# Reshaping a nanobody against YoaB

The target, the RutC family protein YoaB: MTIVRIDAEARWSDVVIHNNTLYYTGVPENLDADAFEQTANTLAQIDAVLEKQGSNKSSILDATIFLADKNDFAAMNKAWDAWVVAGHAPVRCTVQAGLMNPKYKVEIKIVAAV

The starting binder, a nanobody: QVQLVESGGGLVQPGGSLRLSCVASGFSLNTFSPVFMGWFRQAPGKEREGLSRISLLLPHLTSYSDSVKGRFTISRDNAKNTVYLQMNSLKPEDTAVYYCARIHRDKYYDSEKYYWGQGTQVTVSS

In silico complex, binder last:
Amino acid sequence: MTIVRIDAEARWSDVVIHNNTLYYTGVPENLDADAFEQTANTLAQIDAVLEKQGSNKSSILDATIFLADKNDFAAMNKAWDAWVVAGHAPVRCTVQAGLMNPKYKVEIKIVAAV
Amino acid sequence: QVQLVESGGGLVQPGGSLRLSCVASGFSLNTFSPVFMGWFRQAPGKEREGLSRISLLLPHLTSYSDSVKGRFTISRDNAKNTVYLQMNSLKPEDTAVYYCARIHRDKYYDSEKYYWGQGTQVTVSS
């Protein structure tokens, strides 16, 4: 089974694929936006990454959501609920954590079938 | 090796339009990284000013400085590995050298790394 690494850097790869399984972590591009907009941006990045690999959000198996501020839970869920496919929600974990870029209000890690 | 080559500059009258092109080589505009392409300008005696940027992963995500919003439009054509700046309603104060840049945002530090083109002169004068 070949491990495919896409946009590999010294310390990480942006995408890893093995056994028809894709691993990806999205961070928002809109650093001055609120948690709702940053979540929507990050989810759109996930859609774009999956599409490039012939997959889609209904094939996401697991999603871990990191929030810089737990009070953004409702704003994050508003973006998530608008995006998630009924009947195809992944396993999900949401936690509050200090994020390494202080402008990130959200970071989302996924595992998806491809 | 990354190369960015701007073209489309020149002399134009106030109120006119120009379209700048930036052809990229040594990398693809179709990427998974938090990378932008951007347009900047530098007028004589001034610091380089950011004008616009476009997300490479999310091409509909664009931003503009207040000085050019509504007049300039950034776009790209991945098949040609090219980014454009459409400049309308040009003013004498838009006179500058215009630079294309590849902007790599560090995923975990609040910092950006820039790779610059050579620049193209735009002169707005009657």

The target site combines a helical face (Ala44, Gln45, Ala48, Val49, Lys52), strands (Ile6, Asp14, Val15, Tyr24, Thr25) and loops (Asp7, Glu9, Trp12, Val27, Glu29, Met100, Tyr104). The nanobody meets it with its three binding loops, CDR1 to CDR3.

All structures and binding outcomes here are computed, and none is measured. Numbering is sequential along each chain and follows no antibody scheme. Replacements are always in the binder, and each mutant is compared with the parent sequence, the best design so far, which changes only where stated.

## The CDR1 pocket and the CDR3 contacts

Binder Phe32 sits among target Ile6, Asp7, Val15, Val49 and Lys52, while binder Tyr108 rests on target Trp12 and Met100. Do phenylalanine 32 to histidine and tyrosine 108 to methionine make a better binder?

Prediction: No, a far worse one. The mutant cannot be placed reliably on the target. Lost aromatic packing is a plausible cause, but neither replacement can be singled out.

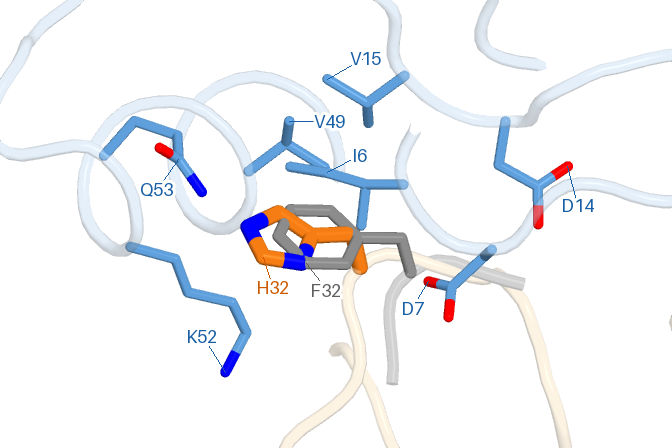
Phenylalanine 32 (gray) to histidine (orange), with target residues including Ile6, Val15, Val49 and Lys52 in blue. Throughout, dashed lines are the polar contacts of just the one model drawn; the description keeps to bonds found in a majority of the models.

Binder Arg105 hydrogen-bonds to the target's Glu29 backbone and lies against its Leu31; binder Tyr109 grazes target Arg11 and Asn101. How do arginine 105 to lysine and tyrosine 109 to methionine affect recognition?

Prediction: Recognition suffers. Met109 settles against target Asn101 and Pro102, but Lys105 loses the backbone bond, and binder Asp110 loses its salt bridge to target Lys103. Positive charge alone may not substitute for arginine.

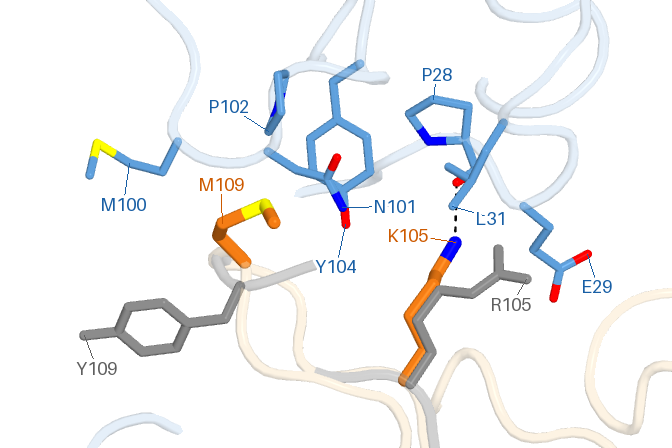
Arginine 105 to lysine and tyrosine 109 to methionine, near target Glu29, Leu31 and Asn101.

Beside the Phe32 pocket, binder Leu57 covers target Gln45, Ala48 and Val49. Is binding diminished by phenylalanine 32 to histidine with leucine 57 to alanine?

Prediction: Yes, diminished. His32 stays in the pocket but loses target Ile6 and Asp7, and Ala57 hardly reaches the helix. Both probably bury less nonpolar surface.

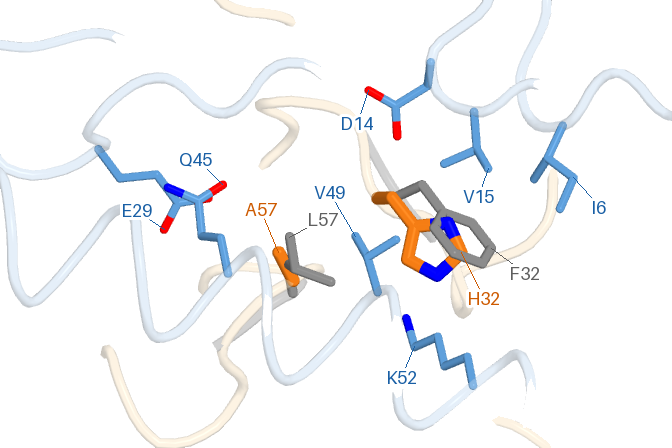
Phenylalanine 32 to histidine and leucine 57 to alanine, near target Val15, Gln45 and Val49.

Binder Ser55 hydrogen-bonds to target Glu29. Binder Lys107 pairs with the target's Asp14, lies along its Val27 and forms backbone-mediated bonds with its Thr25 and Tyr104. Is serine 55 to tyrosine with lysine 107 to threonine an upgrade?

Prediction: No, a large downgrade. No dependable bound arrangement emerges. Threonine presumably lacks lysine's reach, and tyrosine may crowd target Glu29.

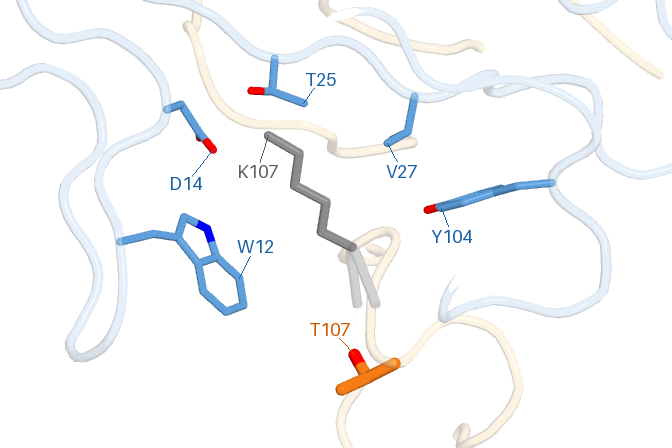
Lysine 107 to threonine, overlaid on the parent's pose, near target Asp14, Thr25 and Val27.

Binder Asn30 hydrogen-bonds to target Lys52, while Lys107 reaches target Asp14 and Thr25. After asparagine 30 to glutamine and lysine 107 to tryptophan, does binding go down?

Prediction: Yes, sharply. Again the complex cannot be modelled confidently. Both such mutants lack Lys107, hinting that its slot needs a slender, positive side chain.

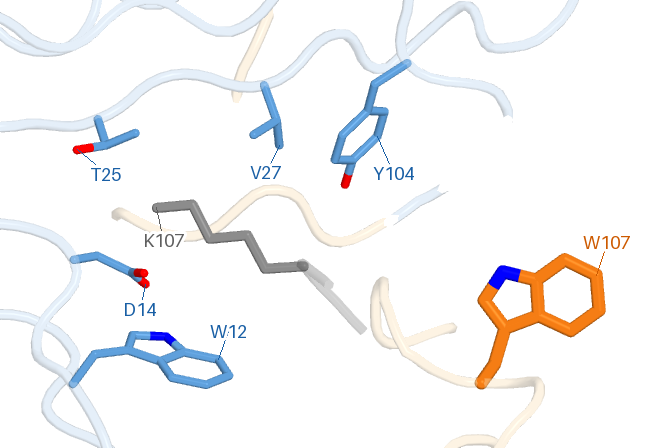
Lysine 107 to tryptophan, overlaid on the parent's pose, near target Trp12, Asp14 and Thr25.

Binder Arg105 holds the target's Glu29 backbone, and Tyr108 covers target Trp12 and Met100. After arginine 105 to methionine and tyrosine 108 to isoleucine, does the nanobody bind more or less avidly?

Prediction: Less avidly, it seems. Met105 leans on target Tyr104, while Ile108 only skims tyrosine's former partners. New packing against target Glu9 and Trp12 elsewhere in CDR3 apparently cannot repay the lost polar bonds and aromatic surface.

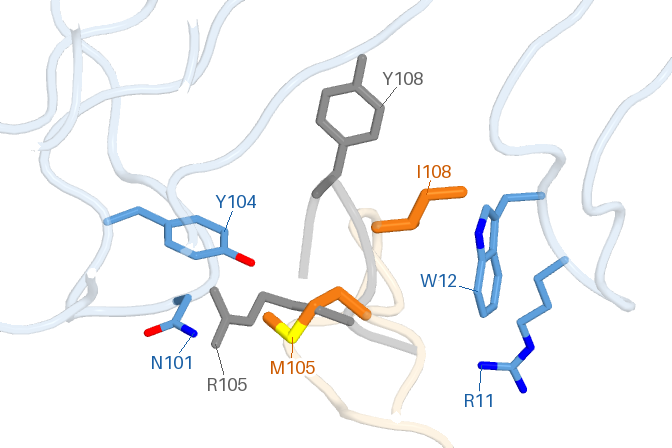
Arginine 105 to methionine and tyrosine 108 to isoleucine, with the parent overlaid on the new pose, near target Trp12 and Tyr104.

## CDR1 and the charged rim

Binder Phe32 fills its pocket, Phe36 touches target Glu29, and Asp110 pairs with target Lys103. Do phenylalanine 32 to glutamine, phenylalanine 36 to tyrosine and aspartate 110 to asparagine make a better binder?

Prediction: No, a worse one. Tyr36 keeps its contact, but Gln32 loses target Asp7, Val15 and Val49, and Asn110 forms no salt bridge. A polar amide likely suits the valine-lined pocket poorly.

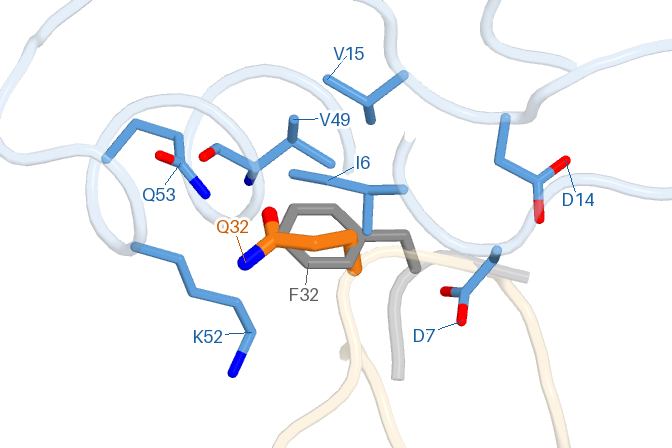
Phenylalanine 32 to glutamine, near target Ile6, Val15, Val49 and Lys52.

Binder Leu61 rests against target Glu29, and Asp110 against target Lys103. What do leucine 61 to isoleucine and aspartate 110 to glutamate do to recognition?

Prediction: Recognition looks essentially the same. Neither new residue keeps a lasting contact, suggesting that the old ones, salt bridge included, contribute little.

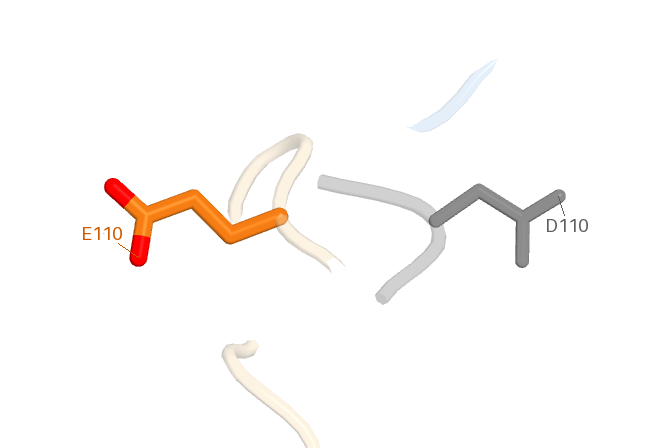
Aspartate 110 to glutamate, with the parent overlaid on the new pose and no target residue close enough to draw.

Binder Ser33 hydrogen-bonds to target Asp7 and Asp14, Leu61 touches target Glu29, and His104 hydrogen-bonds to target Glu9. Is binding diminished by serine 33 to threonine, leucine 61 to tyrosine and histidine 104 to lysine?

Prediction: No, it is enhanced, and this mutant becomes the parent sequence. Thr33 presses against target Asp7, Tyr61 bonds to the target's Glu29 backbone, and Lys104 forms a salt bridge with target Glu9. Any of these could supply the gain.

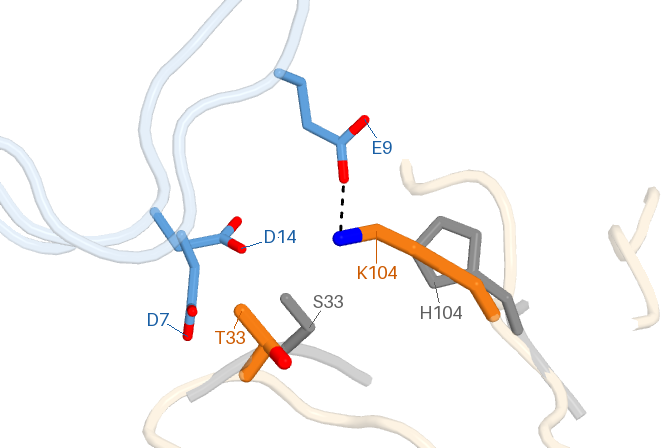
Serine 33 to threonine and histidine 104 to lysine, near target Asp7, Glu9 and Asp14.

Binder Phe32 now also touches target Gln53, while Pro34 only brushes target Glu29 and Gln45. Is phenylalanine 32 to tyrosine with proline 34 to leucine an upgrade?

Prediction: Yes, an upgrade, and both replacements join the parent sequence. Tyr32 keeps the pocket filled and hydrogen-bonds to target Gln53; Leu34 reaches target Val27. The added hydroxyl, the extra nonpolar contact or both may help.

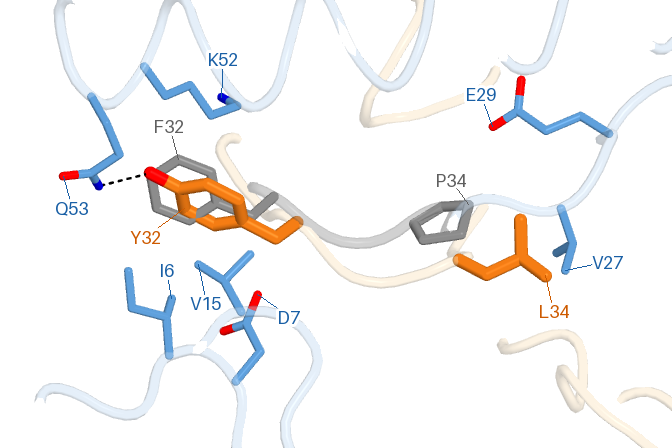
Phenylalanine 32 to tyrosine and proline 34 to leucine, near target Val15, Val27 and Gln53.

## Around the target's acidic residues and helix

Binder Phe36 lies against target Glu29, to which binder Ser55 hydrogen-bonds. After phenylalanine 36 to lysine and serine 55 to aspartate, does binding go down?

Prediction: Yes, it goes down. Binder Lys36 and Arg105 gain salt bridges to target Glu29, but Asp55 puts a negative charge beside it. Repulsion and the lost ring may outweigh the new pairing.

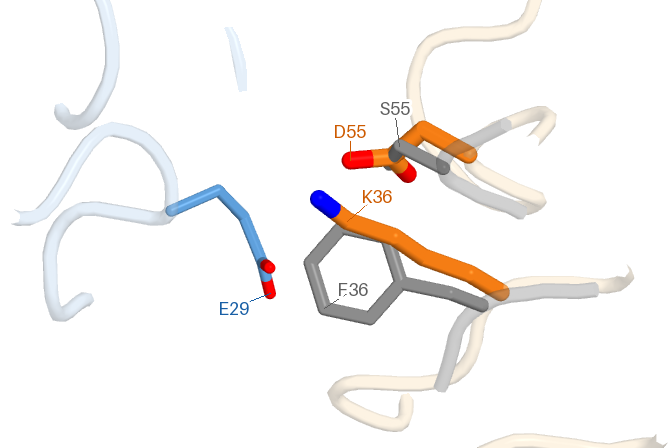
Phenylalanine 36 to lysine and serine 55 to aspartate, around target Glu29.

Binder Thr31 and the backbone of binder Thr33 hydrogen-bond to target Asp7. After threonine 31 to glutamate and threonine 33 to aspartate, is binding more or less avid?

Prediction: Apparently neither. Glu31 and Asp33 approach the like charges of target Asp7 and Asp14, respectively. Asp33 also touches and hydrogen-bonds to target Tyr24, perhaps offsetting the repulsion.

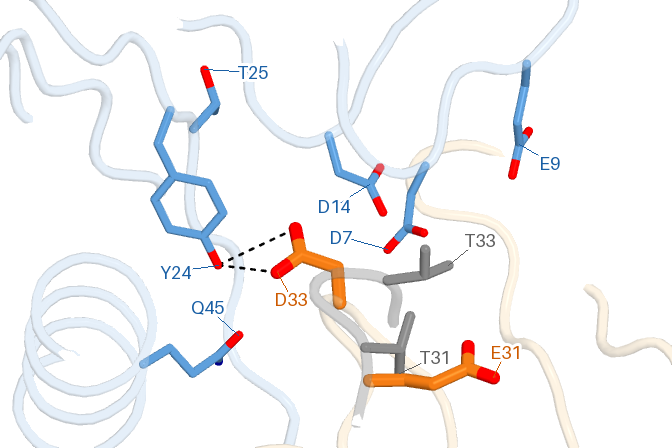
Threonine 31 to glutamate and threonine 33 to aspartate, near target Asp7, Asp14 and Tyr24.

Binder Leu58 sits on target Ala44 and Gln45, and Lys104 pairs with target Glu9. Do leucine 58 to arginine and lysine 104 to glycine make a better binder?

Prediction: No, a far worse one. Arg58 keeps the helix contacts and pairs with target Glu29, while Gly104 loses its partner. The contacts hardly explain so large a drop; glycine might loosen CDR3.

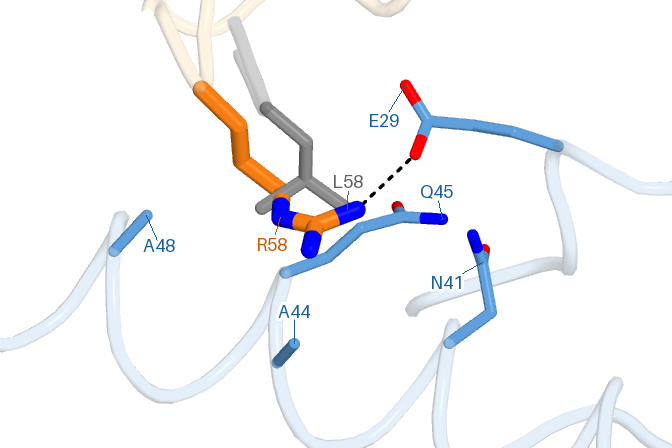
Leucine 58 to arginine, near target Glu29, Ala44 and Gln45.

Binder Asn30 hydrogen-bonds to target Lys52, while Tyr61 now only grazes the target's Glu29, Asn30 and Asn41. How do asparagine 30 to aspartate and tyrosine 61 to leucine affect recognition?

Prediction: It looks essentially the same. Asp30 forms a salt bridge with target Lys52, and Leu61 stays peripheral. One polar contact probably just stands in for another.

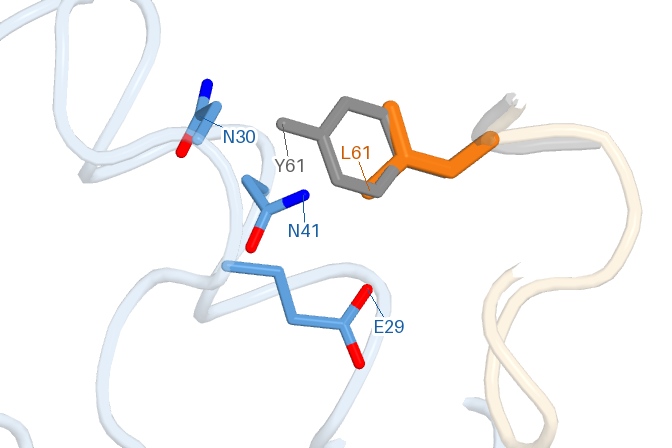
Tyrosine 61 to leucine, near target Glu29, Asn30 and Asn41.

## CDR1 and CDR3 against the strands and loops

Binder Tyr32 fills the pocket, and Lys107 engages target Thr25, Val27 and Tyr104. Is binding diminished by tyrosine 32 to arginine with lysine 107 to valine?

Prediction: Yes, greatly. Arg32 retains only target Lys52, and Val107 merely brushes target Trp12 and Tyr104. Arginine is probably too polar for the pocket, and valine too short for lysine's slot.

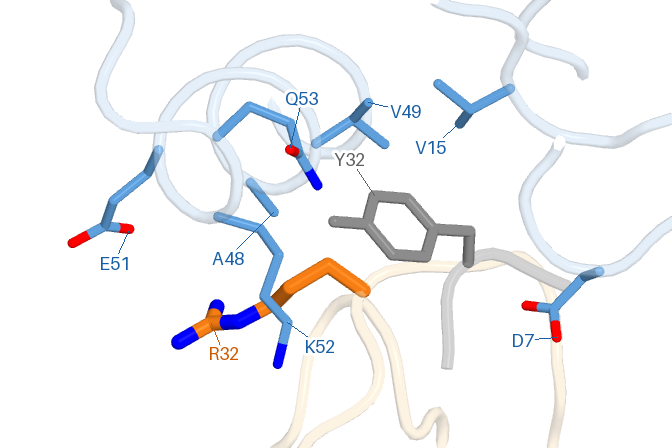
Tyrosine 32 to arginine, near target Val15, Val49 and Lys52.

Binder Thr31 bonds to target Asp7, Arg105 holds the target's Glu29 backbone, and Tyr109 grazes target Asn101. Are threonine 31 to valine, arginine 105 to tyrosine and tyrosine 109 to leucine an upgrade?

Prediction: No, a large downgrade. Val31 makes only glancing contact, Tyr105 turns to target Asn101 and Tyr104, and Leu109 has no lasting partner. Losing the original hydrogen bonds is a likely cost.

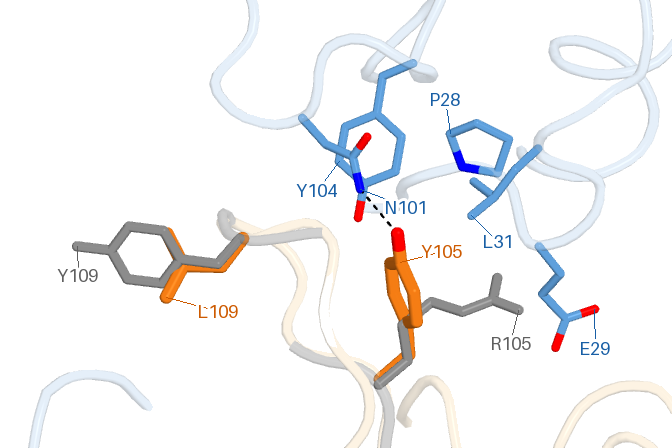
Arginine 105 to tyrosine and tyrosine 109 to leucine, near target Glu29, Asn101 and Tyr104.

Binder Asn30 bonds to target Lys52, and Phe36 rests on target Glu29. After asparagine 30 to arginine and phenylalanine 36 to arginine, does binding go down?

Prediction: Yes, it goes down. Arg30 scarcely meets target Lys52, and Arg36 touches target Glu29 without forming a salt bridge. Like-charge repulsion at 30 or the missing ring at 36 could be responsible.

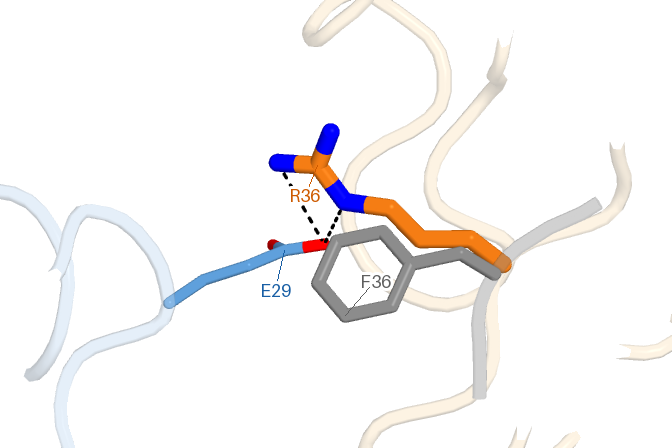
Phenylalanine 36 to arginine, beside target Glu29.

Binder Tyr32 occupies the pocket, Lys104 pairs with target Glu9, and Asp106 skims target Tyr104. After tyrosine 32 to isoleucine, lysine 104 to glutamate and aspartate 106 to asparagine, is binding more or less avid?

Prediction: Apparently neither. Ile32 keeps only target Asp7, and Glu104 has no steady partner. In possible compensation, Asn106 meets target Trp12, binder Lys107 pairs with target Asp14, and binder Tyr109 bonds to target Arg11. Neither the ring at 32 nor the salt bridge at 104 seems indispensable.

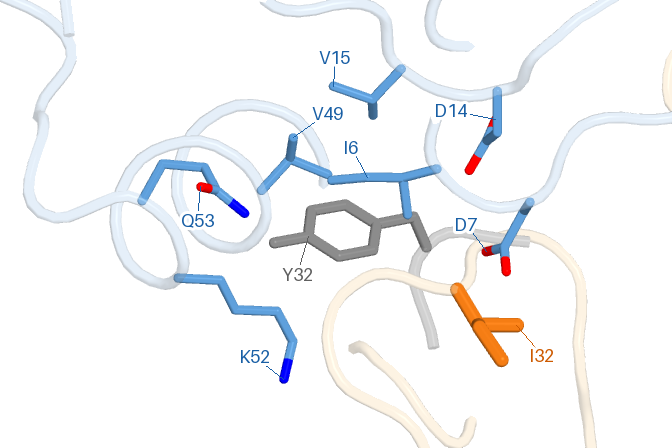
Tyrosine 32 to isoleucine, near target Asp7, Val15 and Val49.

Binder Leu29 has no lasting target contact, and Thr33 bonds through its backbone to target Asp7. Do leucine 29 to aspartate and threonine 33 to leucine make a better binder?

Prediction: Yes, they do, and both are kept. Asp29 grazes target Asp7, while Leu33 lies against target Asp14 and Tyr24. Binder Tyr109 gains a bond to target Arg11, and binder Asn30 releases target Lys52. Leucine's added packing is a plausible cause, though it is not tested alone.

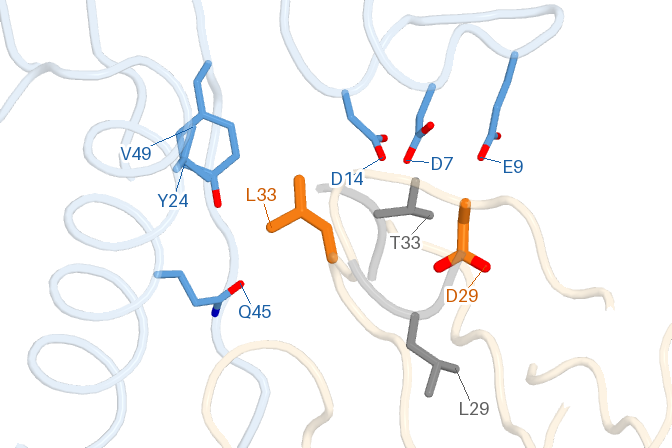
Leucine 29 to aspartate and threonine 33 to leucine, near target Asp7, Asp14 and Tyr24.

## The whole interface

The best design overall: QVQLVESGGGLVQPGGSLRLSCVASGFSDNTYLLVFMGWFRQAPGKEREGLSRISLLLPHYTSYSDSVKGRFTISRDNAKNTVYLQMNSLKPEDTAVYYCARIKRDKYYDSEKYYWGQGTQVTVSS

It differs from the start at binder Asp29, Tyr32, Leu33, Leu34, Tyr61 and Lys104. It is predicted to bind far better, through a confidently modelled interface.

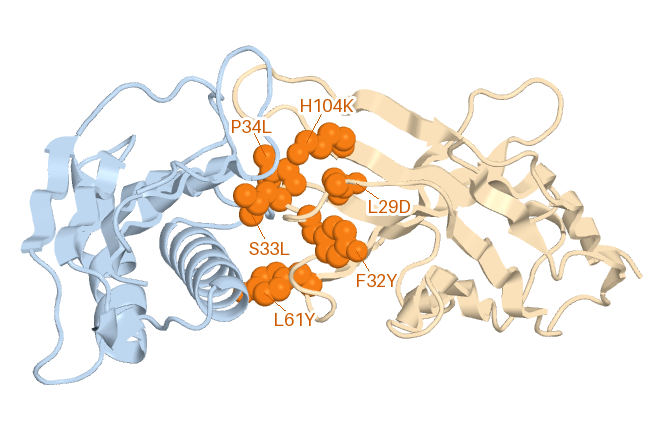
The final complex, with the target pale blue, the binder pale orange and side chains that differ from the start as orange spheres.

What does YoaB want from a binder? Replacements come in groups, so each preference is an inference. In CDR3, the predictions favor long, positive hydrogen-bond donors, Arg105 and Lys107, reaching the target backbone at Glu29 and Thr25, and an aromatic Tyr108 over target Trp12 and Met100. In CDR2, they favor leucines at 57 and 58 on the helix and a small, polar Ser55 beside target Glu29.

In CDR1, they favor Asn30 and Thr31 bonding to target Asp7, leucines at 33 and 34 against target Tyr24 and Val27, and Phe36 against target Glu29. Binder position 32 fares best when aromatic or nonpolar, although neither Tyr32 nor Lys104 is among the final model's steady contacts.

The predictions argue against histidine, glutamine or arginine at binder position 32, positive charge at 36, bulk or negative charge at 55, and giving up Arg105, Lys107 or Tyr108.